Engineer: The target is a DNA-binding protein from Hyphomicrobiales, possibly one domain of it: MSETQKLLREIEEFVRVSPMSETTFGRKAVNDGKLVPRLRAGGSVTLEKAADIRRFIAANAATVAGHSPAVSANRDAEITGGAA

The starting nanobody, numbered sequentially along its chain, is: QVQLQESGGGLVQAGGSLRLSCAASGGTSSIKAVGWFRQAPGKEREFVAASRWDKGYTYYADSVRGRFTISRDNAKNTVYLEMNSLKPEDTAVYYCAADTTGEGDVTDPEDYKFWGQGTQVTVSS

Predicted structure:
């Protein structure tokens, strides 16, 4: 597996659970909102940009560690149940 | 365009609970994410909780994790913030915000275009 494909896998795992989109990831990490599609199409990044990307992932790891499944609410049950 | 109206704020004793509502109207089928933010006097607006429906995940600020729950009722186009074990530090104006693009970071207030007017929550000690 190439170093670029390893980096892409790291990005994809982070973004999958992240509060940000791939576009926002690219923009915030390296000021390039098309970063991820370019890497998928066989593009590359400099070693400097790869390091910047990994630093960004590390800096935001705590935010994604706390993700939880989305929750639906049923309003009617709440009103009645509160009397107990 | 999407319009948001918060309700459910008020005065509550420390340790108490409140549920905030964010009723959405106008183009609600386009909403991809909803977030709750708060602003205390003299402080910057801070992230509280968000739900990113296009990924199926919720996110919480560390200060509220385990105490607050964000949820939605699709039939009513309403998002809730259930706040338990309230502390005086939770006193703030609470805002809901909606994103229709799916392109942003849902913890970042700069990435939201549509905002409610806010509802005051006051927690007495």
């Amino acid at each position: 597996m190439s170093e670029t494909q390893k980096l892409l896998r790291e990005i994809e795992e982070f973004v999958r659970v992240s509060p940000m989109s791939e576009t926002t990831f690219g923009r915030k990490a390296v000021n390039d909102g098309k970063l991820v599609p370019r890497l998928r199409a066989g593009g590359s990044v400099t070693l400097e940009k790869a390091a910047d990307i990994r630093r960004f992932i590390a800096a935001n790891a705590a935010t994604v560690a706390g993700h939880s499944p989305a929750v639906s609410a049923n309003r009617d049950a709440e009103i009645t149940g509160g009397a107990a | 365009q999407v319009q948001l109206q918060e309700s459910g704020g008020g005065l509550v004793q420390a340790g108490g609970s409140l549920r905030l509502s964010c009723a959405a109207s106008g183009g609600t089928s386009s909403i991809k994410a909803v977030g709750w933010f708060r602003q205390a006097p003299g402080k910057e607006r801070e992230f509280v909780a968000a739900s990113r429906w296009d990924k199926g995940y919720t996110y919480y600020a560390d200060s509220v994790r385990g105490r607050f729950t964000i949820s939605r009722d699709n039939a009513k186009n309403t998002v809730y913030l259930e706040m338990n074990s309230l502390k005086p530090e939770d006193t703030a104006v609470y805002y809901c915000a909606a994103d229709t693009t799916g392109e942003g970071d849902v913890t970042d207030p700069e990435d939201y275009k549509f905002w409610g007017q806010g509802t005051q929550v006051t927690v007495s000690s």

Analyst: Every structure and binding effect here is computed, a prediction model's judgment of the interface rather than a measurement.

Engineer: What do Gly56Ser in the binder's CDR2 and Asp105Leu in its CDR3 do?

Analyst: That variant is predicted to bind much more weakly, with no reliable pose. Gly56 originally makes a backbone hydrogen bond with target Ala70, while Asp105 rests on target Met20 and forms a salt bridge with Lys28. Leucine cannot supply that charge, though either edit could be responsible.

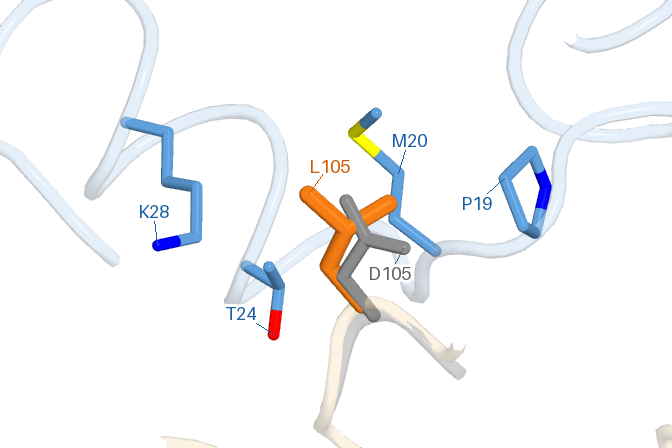
Asp105Leu near target Pro19, Met20, Thr24 and Lys28, with the old side chain gray, the new one orange and target residues blue. These views use one predicted model apiece and draw its polar contacts as dashes; a bond that most other predictions lack is treated as absent in the text.

Engineer: How about Gly56Ile with Glu103Asn in CDR3?

Analyst: Predicted binding is weaker. Ile56 loses the bond to target Ala70. Asn103 keeps the backbone bonds to target Ser21 and Thr24, but rests against Thr23 without glutamate's hydrogen bond. The pose shifts, and contacts with target His67 and Val71 are lost.

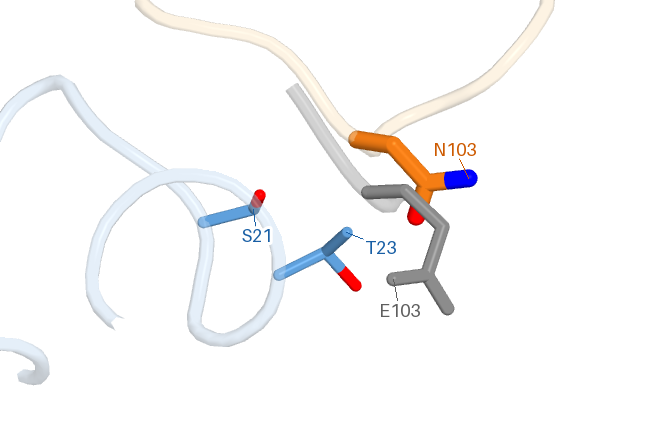
Glu103Asn beside target Ser21 and Thr23.

Engineer: And Ser29Phe in CDR1 with Tyr59Trp in CDR2?

Analyst: This pair is predicted to bind more tightly and becomes the working design. Trp59 keeps tyrosine's packing on target Val17, Ser18, Pro19 and His67 and also reaches Thr63. It still hydrogen-bonds to Val17's backbone, though no longer to Ser18's. The larger ring plausibly covers this patch better. Position 29 has no lasting target contact either way, but an indirect contribution remains possible.

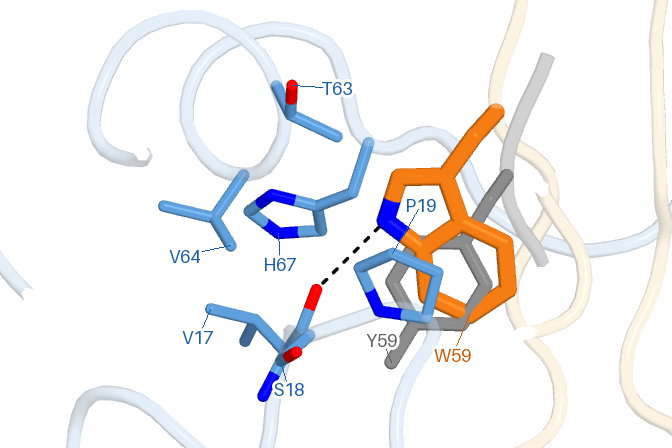
Tyr59Trp among target Val17, Ser18, Pro19, Thr63 and His67.

Engineer: What if Trp59Tyr comes with Asp105Glu?

Analyst: The variant is expected to bind far more weakly, and no dependable pose emerges. Tyrosine already supports a pose in the starting design, so suspicion falls on Glu105. It keeps the charge, but its extra length may fit poorly against target Met20 and Lys28.

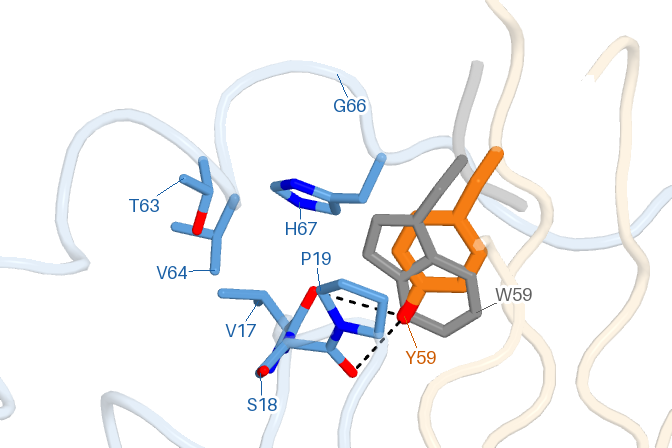
Trp59Tyr near target Val17, Ser18, Pro19, Thr63 and His67.

Engineer: What about Ser51Asp in CDR2 and Gly104Arg in CDR3?

Analyst: Predicted binding is much weaker, without a trustworthy pose. In the working design, Ser51 only grazes target Ala70, and Gly104 bonds backbone to backbone with target Ser21. Such a close approach may leave little room for arginine, although the new charge at 51 could also hurt.

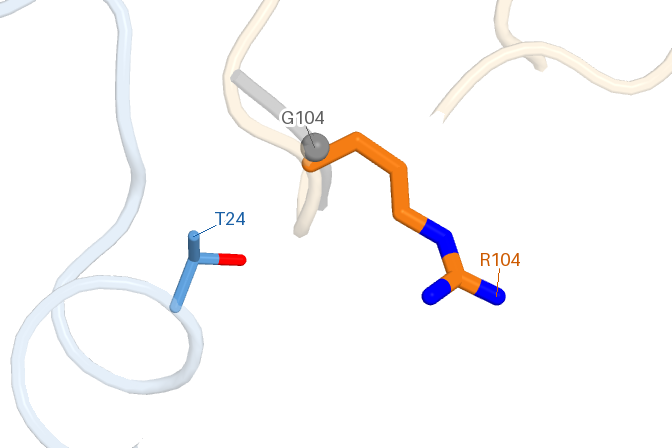
Gly104Arg near target Thr24.

Engineer: Suppose Trp59Tyr is paired with Asp108Arg in CDR3?

Analyst: The prediction is that it binds more weakly. Tyr59 regains the hydrogen bond to target Ser18 but loses Thr63. Arg108 replaces a salt bridge to target Lys28 with a likely repulsion between positive charges, and the binder's Asp105 loses its bridge to that lysine too.

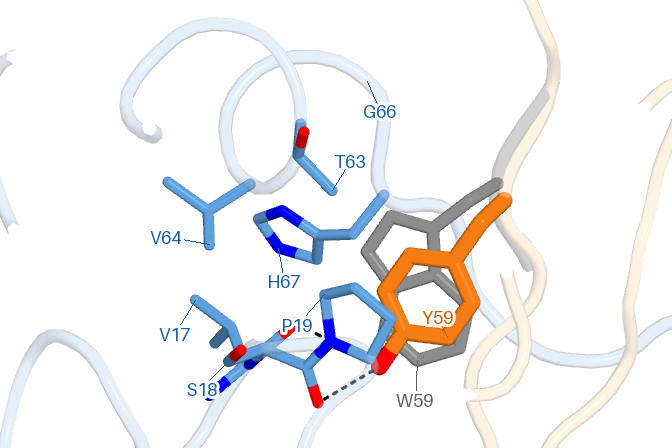
Trp59Tyr beside target Val17, Ser18, Pro19, Thr63 and His67.

Engineer: How do Tyr57Asp in CDR2 and Gly104Lys fare?

Analyst: They are predicted to bind much more weakly, leaving no credible pose. Tyr57 normally lies against target Val17 and His67, a surface that a short, charged aspartate probably covers poorly. Lysine also adds bulk where the binder meets target Ser21.

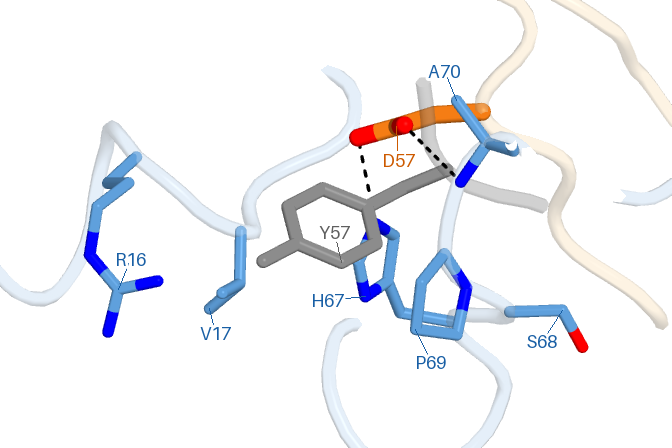
Tyr57Asp near target Arg16, Val17 and His67.

Engineer: And Arg52His with Gly56Arg, both in CDR2?

Analyst: Binding is computed to be far weaker, and the pose is unresolved. Arg52 packs against target Pro19 and hydrogen-bonds to its backbone, which the shorter histidine may not reach. Arg56 could meanwhile disturb the backbone pairing with target Ala70.

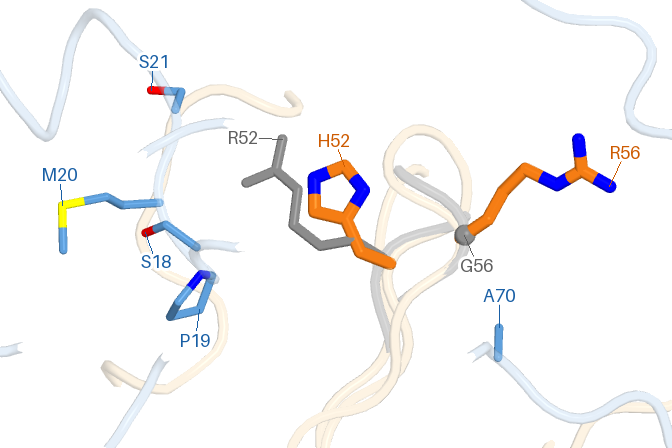
Gly56Arg and Arg52His laid onto the earlier design's pose, near target Pro19, Met20 and Ala70.

Engineer: What happens with Trp59Tyr and Val106Ala in CDR3?

Analyst: Predicted binding is about the same, so the working design stays. Tyr59 again trades target Thr63 for the Ser18 bond, and the binder's Thr58 gains contacts with target Ser68 and Ala70. Ala106 loses valine's packing on target Pro19 but keeps the backbone bond, which needs no large side chain.

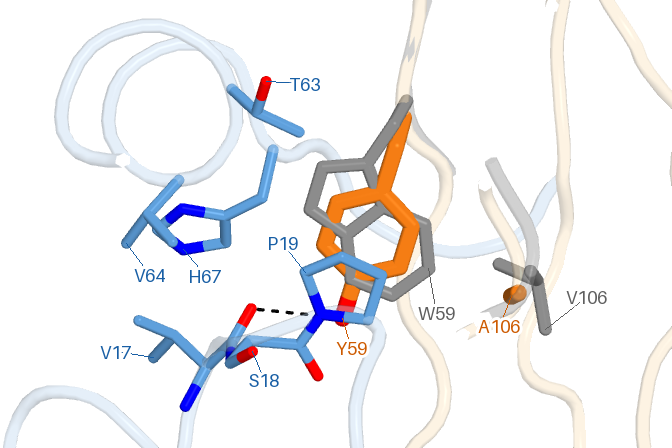
Trp59Tyr and Val106Ala near target Val17, Ser18, Pro19 and Thr63.

Engineer: And Val106Ala alongside Thr58Ser in CDR2?

Analyst: This variant is predicted to bind more tightly, and both edits enter the working design. Ser58 and Ala106 keep their backbone bonds to target Ser68 and Pro19, respectively, although Ala106 again sheds its packing. Elsewhere, the binder's Asp111 gains a salt bridge with target Arg27. That may help, but contacts at the edited positions don't explain the gain.

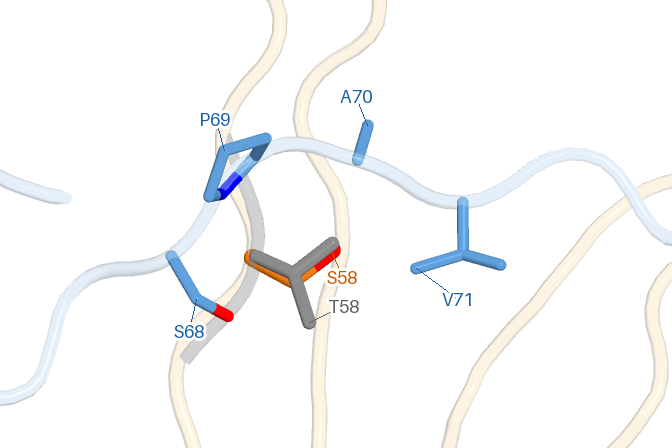
Thr58Ser beside target Ser68, Pro69, Ala70 and Val71.

Engineer: What do Trp59Met and Gly104Glu give?

Analyst: They give much weaker predicted binding and no reliable pose. Methionine lacks the broad ring and the hydrogen-bond donor that tryptophan presents to target Val17. Glutamate joins arginine and lysine in faring poorly at 104, hinting that size matters there more than charge.

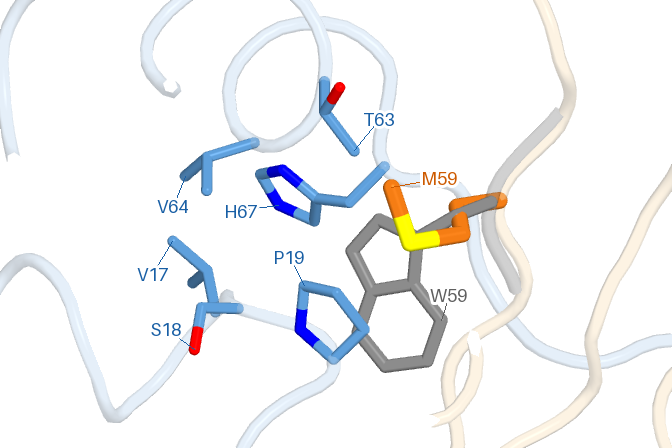
Trp59Met laid onto the earlier design's pose, near target Val17, Pro19, Thr63 and His67.

Engineer: How about Tyr57Ser with Gly104Asn?

Analyst: The pair is expected to bind much more weakly. Ser57 hydrogen-bonds to target His67 but gives up tyrosine's packing there and on Val17. Asn104 loses the backbone bond to target Ser21 and only skims that region. New contacts with target Gly66 and Ser68 come with losses at Thr63 and Val71.

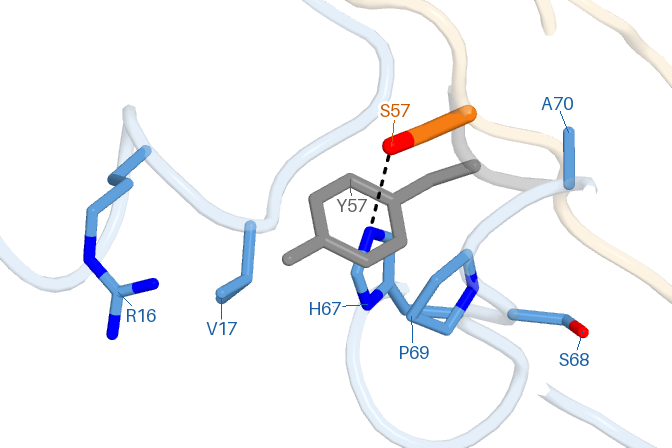
Tyr57Ser near target Arg16, Val17, His67 and Ser68.

Engineer: And Tyr57Arg with Gly102Lys in CDR3?

Analyst: Here predicted binding is far weaker. Arg57 still leans on target Val17 but loses His67, and the binder's Trp59 loses its packing on Val17. Position 102 just brushes target Ser21 before and after, so the visible damage centers on CDR2.

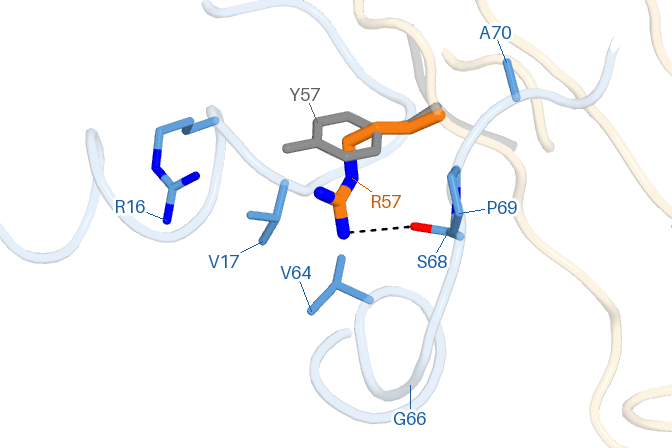
Tyr57Arg near target Arg16, Val17 and Ser68.

Engineer: What about Tyr57Leu with Thr107Ile in CDR3?

Analyst: That combination is predicted to bind more tightly and becomes the working design. Leu57 preserves the packing on target Val17 and His67, so an aromatic ring seems unnecessary. Ile107 sits against target Pro19, as threonine does. With the partners unchanged, a better nonpolar fit is plausible, but neither edit can be credited alone.

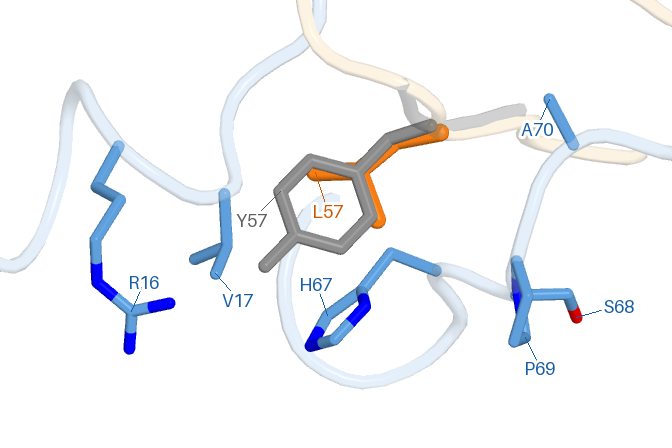
Tyr57Leu beside target Arg16, Val17 and His67.

Engineer: What comes of Leu57Arg and Gly104Arg?

Analyst: The variant binds much more weakly in the prediction. Arg57 keeps target Val17, loses His67 and brings its positive charge close to target Arg16. Arg104 forfeits the backbone bond to target Ser21, again suggesting that this spot has no room for a side chain.

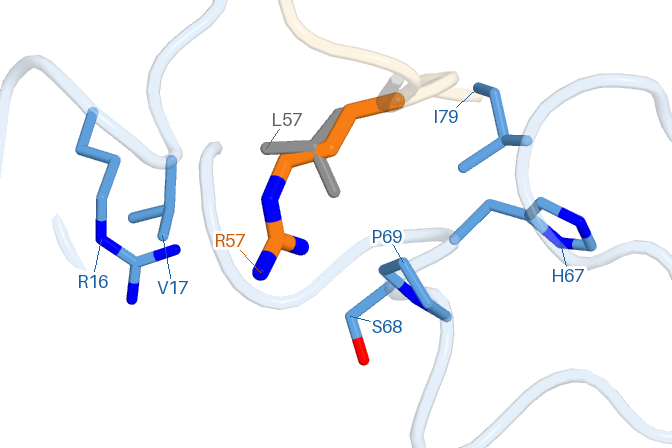
Leu57Arg, with the old binder laid onto the new pose, near target Arg16, Val17 and His67.

Engineer: And Trp53Asp in CDR2 with Ile107Arg?

Analyst: These are predicted to bind more weakly. Asp53 loses tryptophan's packing on target Ala70. Arg107 keeps target Pro19 and reaches Thr63, but the binder's Asp111 loses its bridge to target Arg27. Both edits replace a nonpolar side chain with a charge, which may suit these surfaces poorly.

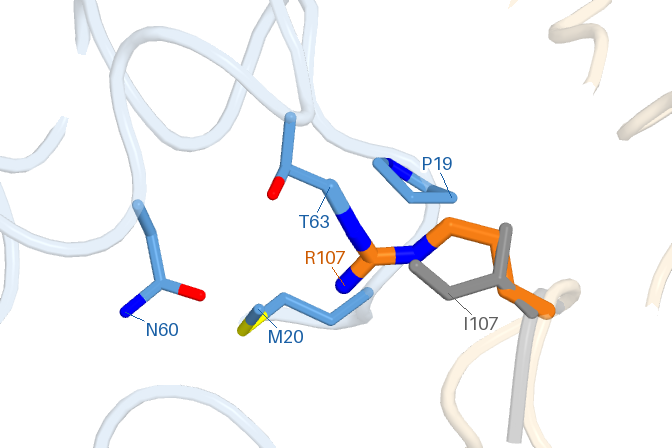
Ile107Arg near target Pro19, Met20, Asn60 and Thr63.

Engineer: Which design is best overall?

Analyst: The working design carrying Ser29Phe, Tyr57Leu, Thr58Ser, Tyr59Trp, Val106Ala and Thr107Ile is predicted to bind far more tightly than the start, with a confidently modelled interface. Its sequence is: QVQLQESGGGLVQAGGSLRLSCAASGGTFSIKAVGWFRQAPGKEREFVAASRWDKGLSWYADSVRGRFTISRDNAKNTVYLEMNSLKPEDTAVYYCAADTTGEGDAIDPEDYKFWGQGTQVTVSS

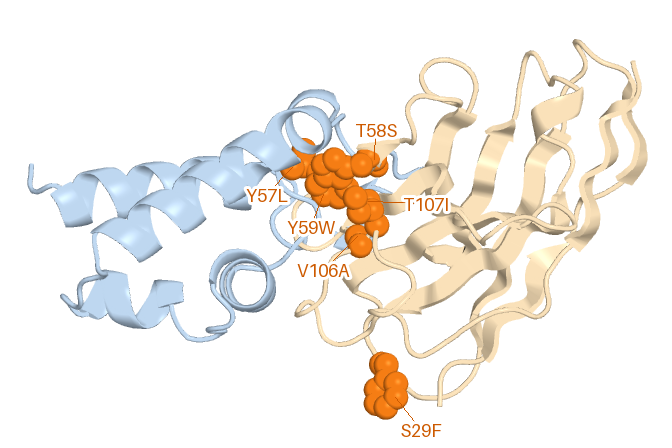
The whole final complex, with the target pale blue, the binder pale orange and side chains differing from the start as orange spheres.

Engineer: What does this target want from a binder?

Analyst: The predictions favor nonpolar cover around target Val17, Pro19 and His67, from leucine at binder position 57, tryptophan at 59 and isoleucine at 107. They also favor keeping Trp53 against target Ala70, and Arg52 and Lys55 hydrogen-bonded to the target backbone between Val15 and Met20, though Lys55 is untested.

Backbone pairing carries much of the rest. Binder positions 56 and 58 and framework Arg72 follow the target from Ser68 to Ala73, while 103, 104 and 106 meet Pro19, Ser21 and Thr24. Glycine is favored at 56 and 104, and small side chains suffice at 58 and 106. Aspartates at 105, 108 and 111 complement target Lys28 and Arg27.

Since every edit comes paired, individual preferences remain inferences. The predictions argue against replacing Gly56, Gly104 or Asp105, putting a charged or small polar residue at 57, or placing a positive charge beside target Lys28.